# Fitting a nanobody to a RelE/ParE family toxin

How do you grip a surface where charged side chains sit alongside hydrophobic ones and exposed backbone? That is the problem posed by this site on a RelE/ParE family toxin from a type II toxin-antitoxin system. Covering nonpolar atoms is generally favorable, but polar groups that lose their water need new partners.

The target sequence: MAEYHLEIGRSAERELENLEPRLGRRILASIETLASVPRPRQARKLVGSANSFRLRIGQYRVLYQVDDNTRIVTVVAIGHRRDIYR

The starting nanobody: QVQLVESGGALVQPGGSLRLSCAASGFTVSSYSMSWYRQAPGKEREWVAAIIRIGGRKSYEDSVKGRFTISRDDARNTVYLQMNSLKPEDTAVYYCARTEFRGGVNIFYWGQGTQVTVSS

The two are predicted to dock like this:
């Protein structure tokens, strides 16, 4: 399986930095695996978007996008399940 | 203003080595994800390697793993692609790119490209 370029949006980066350090490291480690497996079984495709997904990590959700043409996975937002609504 | 200038492309024999350089101006290379793409005649531009902003991790397309190495030199504000064990299928124009996610999309800033030709 070919790797993807991982991009973390600056908003998501700020959200990571605001988390308790141990939790932030766990979430970052999970995010890094998306470079190798951009559509893991536990991810859910978001309604109304062609290439957006949600990954669950404990009580937190990671919103991300996959572009197969440019081979980029982009983490768009990270938040607690209650705060990450549309 | 953002500029990226690639250099180091050449004609080499199979098995040879080249180092490509990407000199950046208007921004600091360590503050952004930087990558190399390539485009062979008649093909779409394809990703080759990246060095991400957070953590500085390097990643490579499978066909170049073990042969190519991306790196950056913060003092010279330059990104490199060391290419070893070159094959004819590596023939392409190589582009340096800065990627920024903004306004819900990835925005690329491209250099002009440098030609690499691997031929006997």

The nanobody meets the toxin with its three binding loops, CDR1 to CDR3, and part of its framework. Residues are numbered sequentially along each chain, not by an antibody scheme. All structures and binding effects here are model predictions, so experiments might disagree. Each variant is built from the best design so far, called the reference, and compared with it.

Variant 1. Engineered into the starting nanobody, serine in place of Ile54 and asparagine in place of Phe108 greatly loosen predicted binding. Ile54 in CDR2 rests against the toxin's Ile8 and Glu13, while Phe108 in CDR3 covers its Thr70 and Ile72. The variant has no reliable bound model, plausibly because smaller, polar side chains give up nonpolar contact at both places.

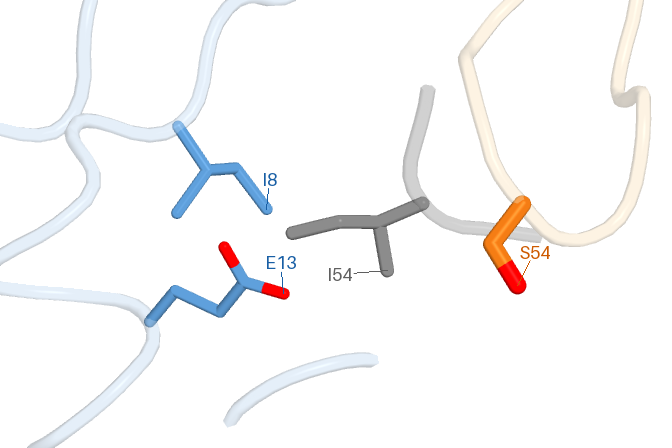
Serine in place of Ile54, overlaid on the reference pose near toxin Ile8 and Glu13, with the old side chain gray, the new one orange and the target blue. In every panel, a dashed line is a polar contact in that particular model; some don't hold up in repeat predictions, and the text doesn't count them.

Variant 2. Where aspartate stands in place of Ser31 and serine in place of Phe101, predicted affinity falls steeply. In the reference, the backbone of CDR1's Ser31 hydrogen-bonds to toxin Arg10, and CDR3's Phe101 lies over toxin Gly9, Thr74 and Val76. No convincing complex emerges. Losing the ring is a reasonable suspect, though this pair cannot separate the swaps.

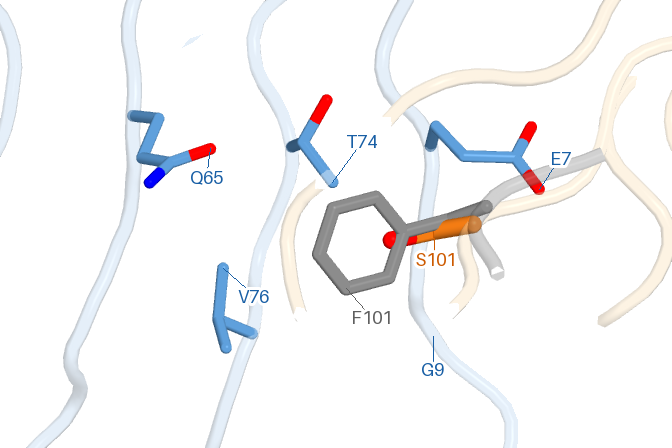
Serine in place of Phe101, near toxin Gly9, Thr74 and Val76.

Variant 3. If valine goes in place of Phe101 and serine in place of Asn106, binding is expected to be far poorer. Asn106 in CDR3 touches toxin Ile72 and hydrogen-bonds to toxin Thr74. Both replacements are shorter and may fail to reach that strand, but the docking is too uncertain to tell.

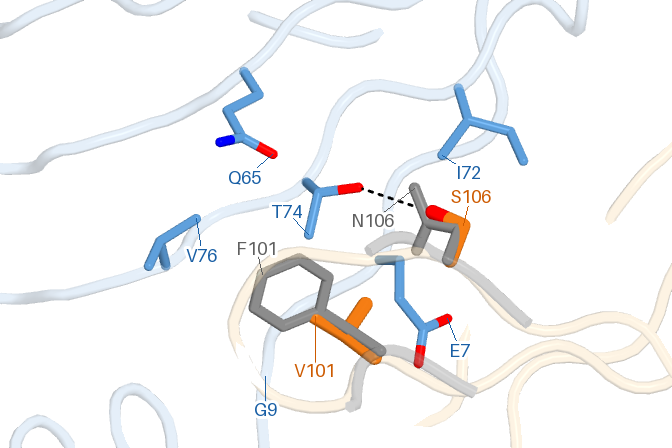
Valine in place of Phe101 and serine in place of Asn106, near toxin Ile72, Thr74 and Val76.

Variant 4. With glutamine in place of Ser31 and isoleucine in place of Asn106, the computed binding outlook is strongly negative. Isoleucine's side chain cannot reproduce asparagine's hydrogen bond to toxin Thr74. That may contribute, although without a dependable structure the glutamine remains a suspect too.

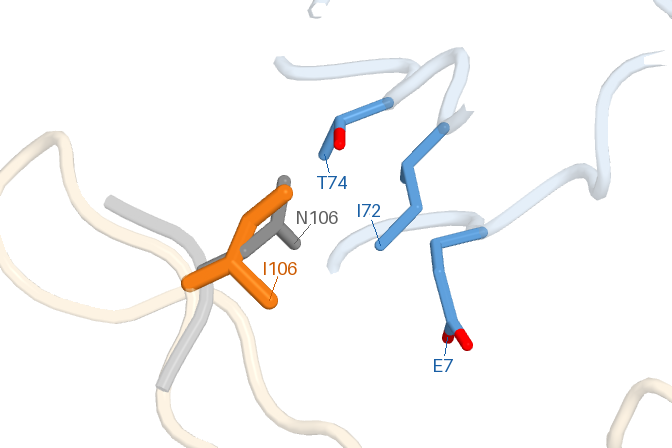
Isoleucine in place of Asn106, near toxin Glu7, Ile72 and Thr74.

Variant 5. Built into the reference, glutamine in place of Ala50 and glycine in place of Thr99 loosen modelled binding. In CDR2, Gln50 keeps alanine's contact with toxin His5 and adds hydrogen bonds to that residue and the toxin's Leu6 backbone. In CDR3, Gly99 sheds only glancing contacts. Despite further gains elsewhere, nanobody Ser33 and Tyr37 lose their hydrogen bonds to toxin Glu7 and Thr70, suggesting that the new contacts come at the expense of the existing fit.

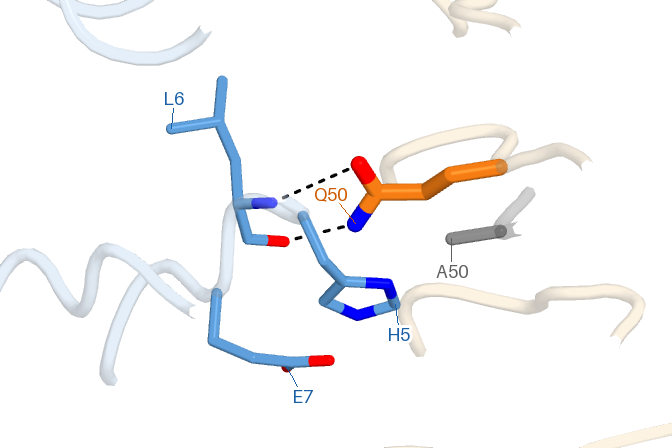
Glutamine in place of Ala50, near toxin His5, Leu6 and Glu7.

Variant 6. Where lysine sits in place of Ile54 and glutamate in place of Phe101, computed affinity drops sharply. The nanobody can no longer be placed with confidence. Both swaps put a charge where a hydrophobic side chain meets the toxin, and stripping water from those charges is probably costly.

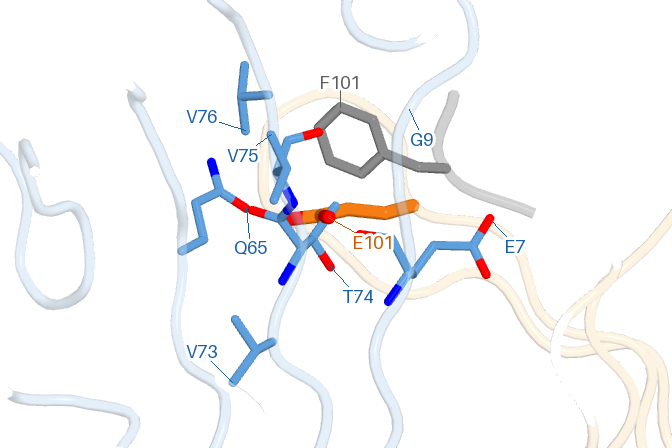
Glutamate in place of Phe101, overlaid on the reference pose near toxin Glu7, Thr74 and Val76.

Variant 7. If threonine goes in place of Ser59 and tyrosine in place of Phe101, binding is predicted to be better. Thr59 in CDR2 keeps the contact with toxin Glu3 and adds a hydrogen bond to the toxin's Tyr4 backbone. Tyr101 covers the same patch as phenylalanine. Either swap could be responsible, and both pass into the new reference.

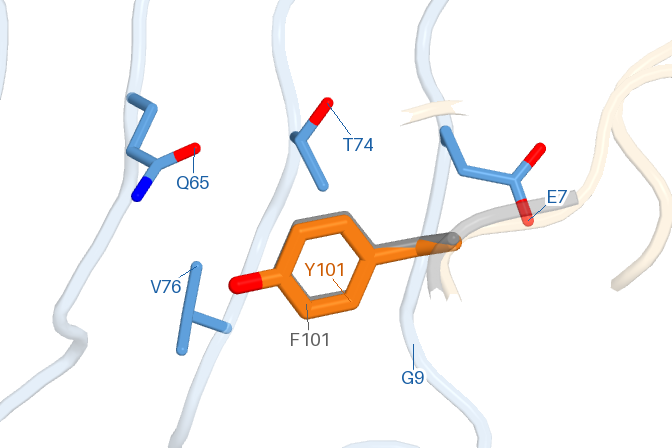
Tyrosine in place of Phe101, near toxin Gly9, Thr74 and Val76.

Variant 8. For threonine in place of Ser33 and asparagine in place of Arg53, the predicted outlook is very unfavorable. Ser33 in CDR1 hydrogen-bonds to toxin Glu7. Arg53 in CDR2, though close to the toxin's positive Arg10, bonds to its Ile8 backbone and forms a salt bridge with its Glu13. No trustworthy complex results, perhaps because asparagine lacks arginine's reach and charge.

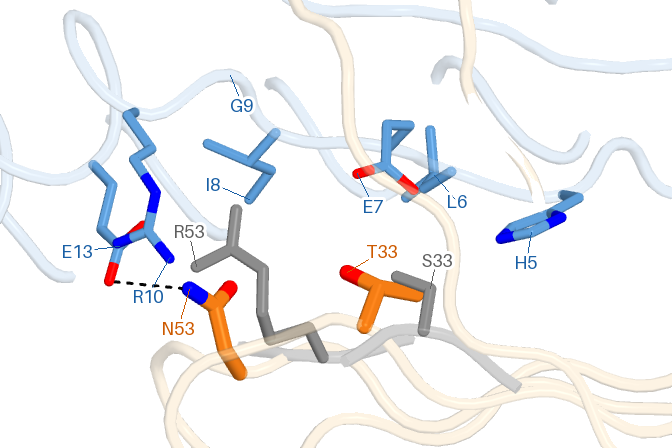
Asparagine in place of Arg53 and threonine in place of Ser33, near toxin Glu7, Ile8, Arg10 and Glu13.

Variant 9. Introduced into the reference, serine in place of Ile52 and isoleucine in place of Thr99 tighten predicted binding. Ser52 in CDR2 largely lets go of toxin Leu6, while position 99 trades a hydrogen bond to toxin His5 for packing against toxin Ile72. Nanobody Ser33 picks up that histidine, and Thr59 loses its backbone partner. The hydrophobic pairing may drive the gain, but neither swap is tested alone. Both carry forward.

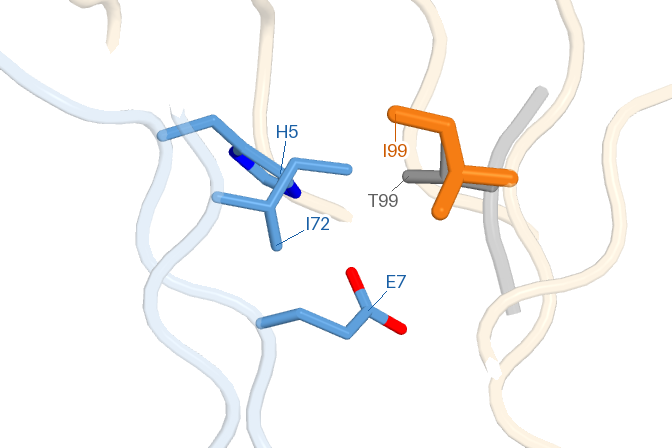
Isoleucine in place of Thr99, near toxin His5, Glu7 and Ile72.

Variant 10. Where leucine stands in place of Ser52 and alanine in place of Arg57, modelled affinity plunges. No reliable bound arrangement appears. In the reference these CDR2 residues only graze the toxin, Ser52 at His5 and Leu6 and Arg57 at Glu32, so the contacts do not explain such a large loss.

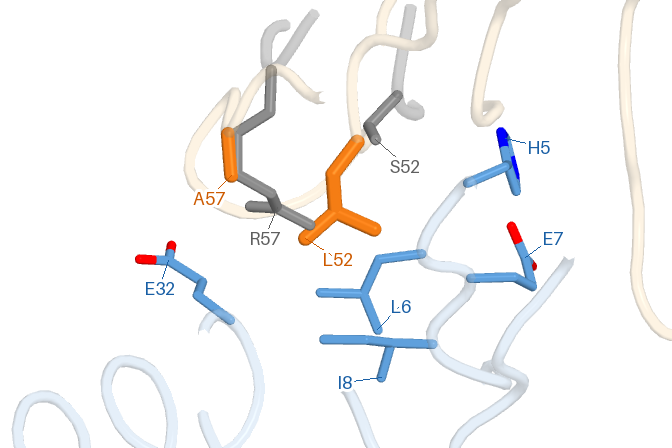
Leucine in place of Ser52 and alanine in place of Arg57, near toxin His5, Leu6 and Glu32.

Variant 11. If aspartate goes in place of Ser31 and phenylalanine in place of Tyr101, binding is expected to be comparable. Position 31 still bonds to toxin Arg10 through its backbone, and the ring still covers toxin Thr74 and Val76. The reference stays. Aspartate's tolerance here points toward Ser101 as the trouble in variant 2, although the background differs.

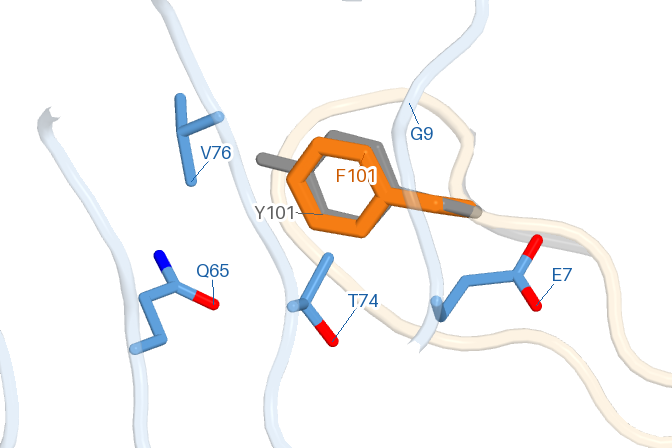
Phenylalanine in place of Tyr101, near toxin Gly9, Thr74 and Val76.

Variant 12. With phenylalanine in place of Tyr101 alone, the computed outlook is neutral. Either ring lies against toxin Thr74 and Val76, so the hydroxyl appears to add little here. The reference keeps its tyrosine.

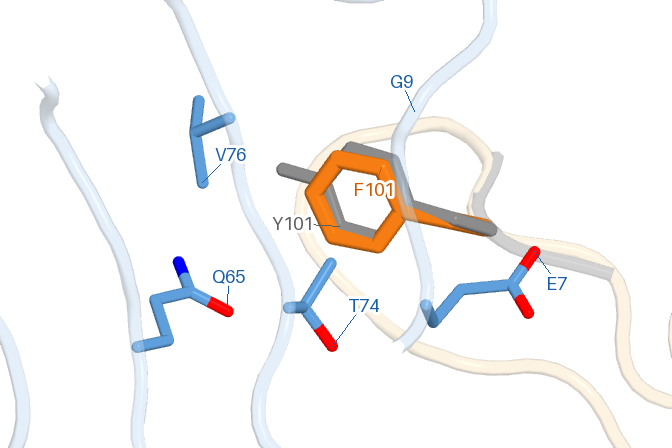
Phenylalanine in place of Tyr101, with toxin Gln65, Thr74 and Val76.

Variant 13. Engineered into the reference, methionine in place of Ser31 and threonine in place of Ser52 greatly weaken predicted binding. Met31 retains the backbone bond to toxin Arg10, and Thr52 brushes toxin His5 and Leu6 just as serine does. These unchanged contacts leave the loss unexplained.

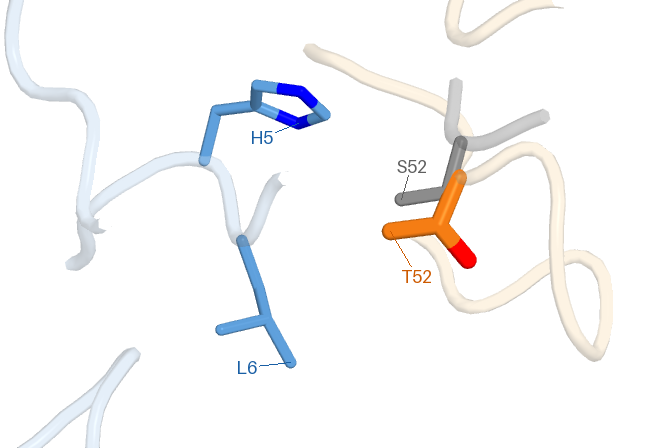
Threonine in place of Ser52, near toxin His5 and Leu6.

Variant 14. Where serine returns in place of Thr59, predicted affinity climbs. Both residues touch toxin Glu3, and nanobody Ser33 loses its bond to toxin His5, so the contacts offer no clear reason. Threonine's bond to toxin Tyr4 has been absent since variant 9, and any advantage may have gone with it. This becomes the reference.

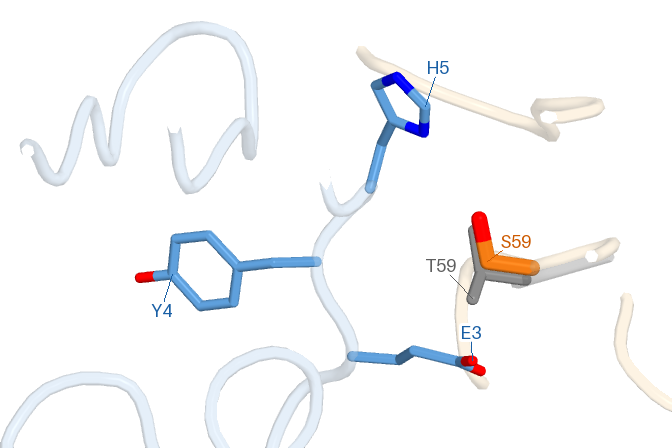
Serine in place of Thr59, near toxin Glu3, Tyr4 and His5.

Variant 15. If phenylalanine goes in place of Ile99, binding is expected to be much poorer. The ring keeps contact with toxin Ile72 and reaches toxin Glu7, but nanobody Asn106 loses its hold on the toxin's Ile72 and Thr74. The extra bulk seems to displace a useful neighbor.

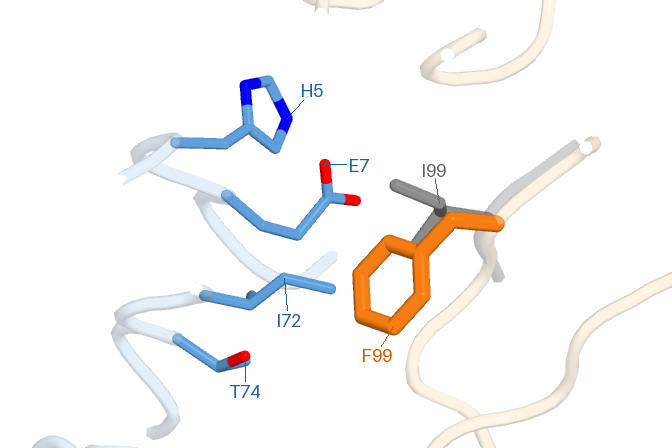
Phenylalanine in place of Ile99, near toxin Glu7, Ile72 and Thr74.

Variant 16. For lysine in place of Phe108, the modelled outlook is strongly negative. Phenylalanine covers toxin Thr70 and Ile72, whereas lysine only skims the threonine, and framework Tyr37 of the nanobody also stops packing there. A flexible, charged chain is apparently a poor substitute for a broad nonpolar face.

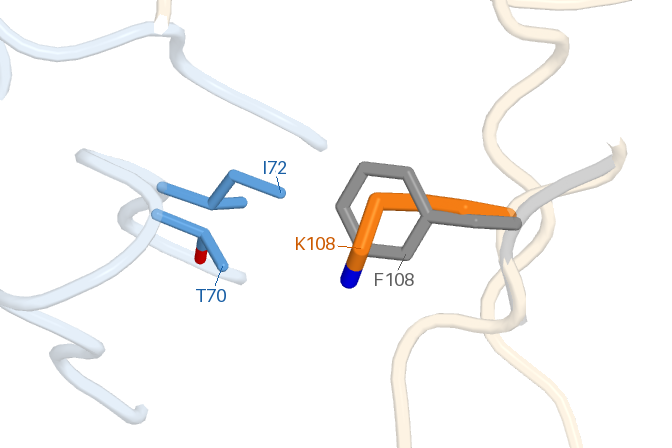
Lysine in place of Phe108, near toxin Thr70 and Ile72.

Variant 17. Built into the reference, tyrosine in place of Ile54 and asparagine in place of Tyr101 sharply loosen computed binding. Tyr54 keeps isoleucine's partners and adds toxin Leu28, while Asn101 holds toxin Thr74 but loses Val76. Other contacts shift in both directions. Losing the ring at 101 would fit earlier results, though the bulkier Tyr54 may also cost something.

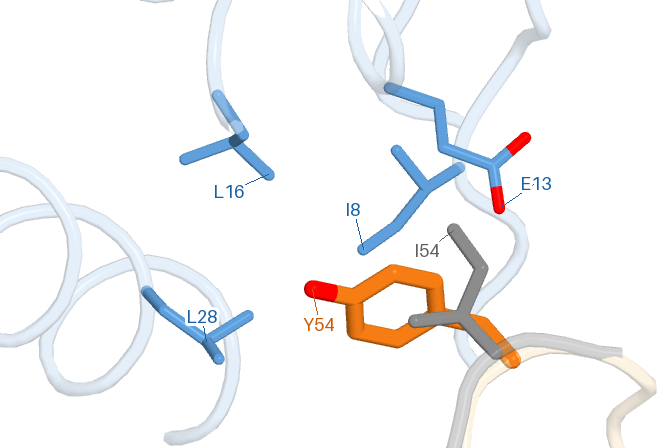
Tyrosine in place of Ile54, near toxin Ile8, Glu13, Leu16 and Leu28.

Variant 18. Where isoleucine sits in place of Tyr101, predicted affinity falls heavily. Without the ring over toxin Thr74 and Val76, no credible complex emerges. This lone swap suggests that being hydrophobic is not enough at this position, and that a flat aromatic shape matters.

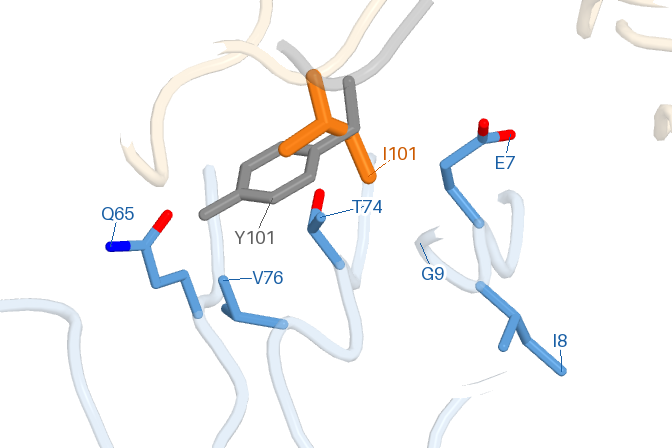
Isoleucine in place of Tyr101, near toxin Gly9, Thr74 and Val76.

The best design overall is variant 14, which has a confidently modelled interface and is predicted to bind far better than the start. It carries serine in place of Ile52, isoleucine in place of Thr99 and tyrosine in place of Phe101.

Its sequence: QVQLVESGGALVQPGGSLRLSCAASGFTVSSYSMSWYRQAPGKEREWVAAISRIGGRKSYEDSVKGRFTISRDDARNTVYLQMNSLKPEDTAVYYCARIEYRGGVNIFYWGQGTQVTVSS

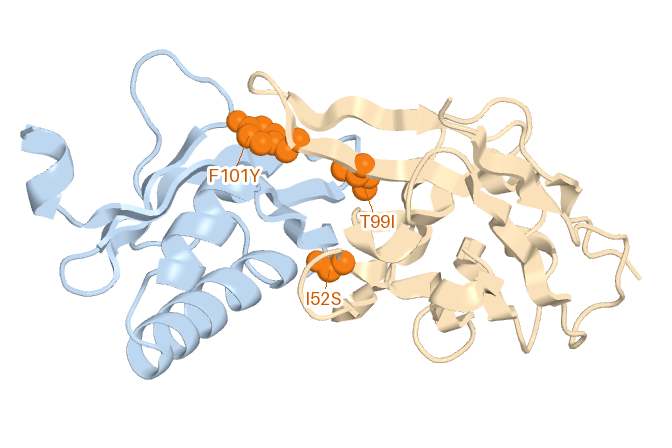
The whole final complex, with the toxin pale blue, the nanobody pale orange and the side chains that differ from the start as orange spheres.

So what does this toxin want from a binder? The predictions favor a CDR3 that closely covers the toxin's Thr70, Ile72, Thr74 and Val76. That means tyrosine or phenylalanine at nanobody position 101, phenylalanine at 108 and a medium-sized hydrophobic residue such as isoleucine at 99, leaving Asn106 room for its hydrogen bond.

Evidence elsewhere comes mostly from paired swaps and is less certain. It favors keeping the nanobody's Ile54 against toxin Ile8, Arg53 paired with toxin Glu13 and Ser33 bonded to toxin Glu7, with small residues at 50 and 52. Position 31 accepts serine or aspartate, and serine beats threonine at 59 in the final setting. The predictions argue against removing the CDR3 rings, putting charges on the nonpolar patches, or adding bulk that wins a new contact by disturbing established ones.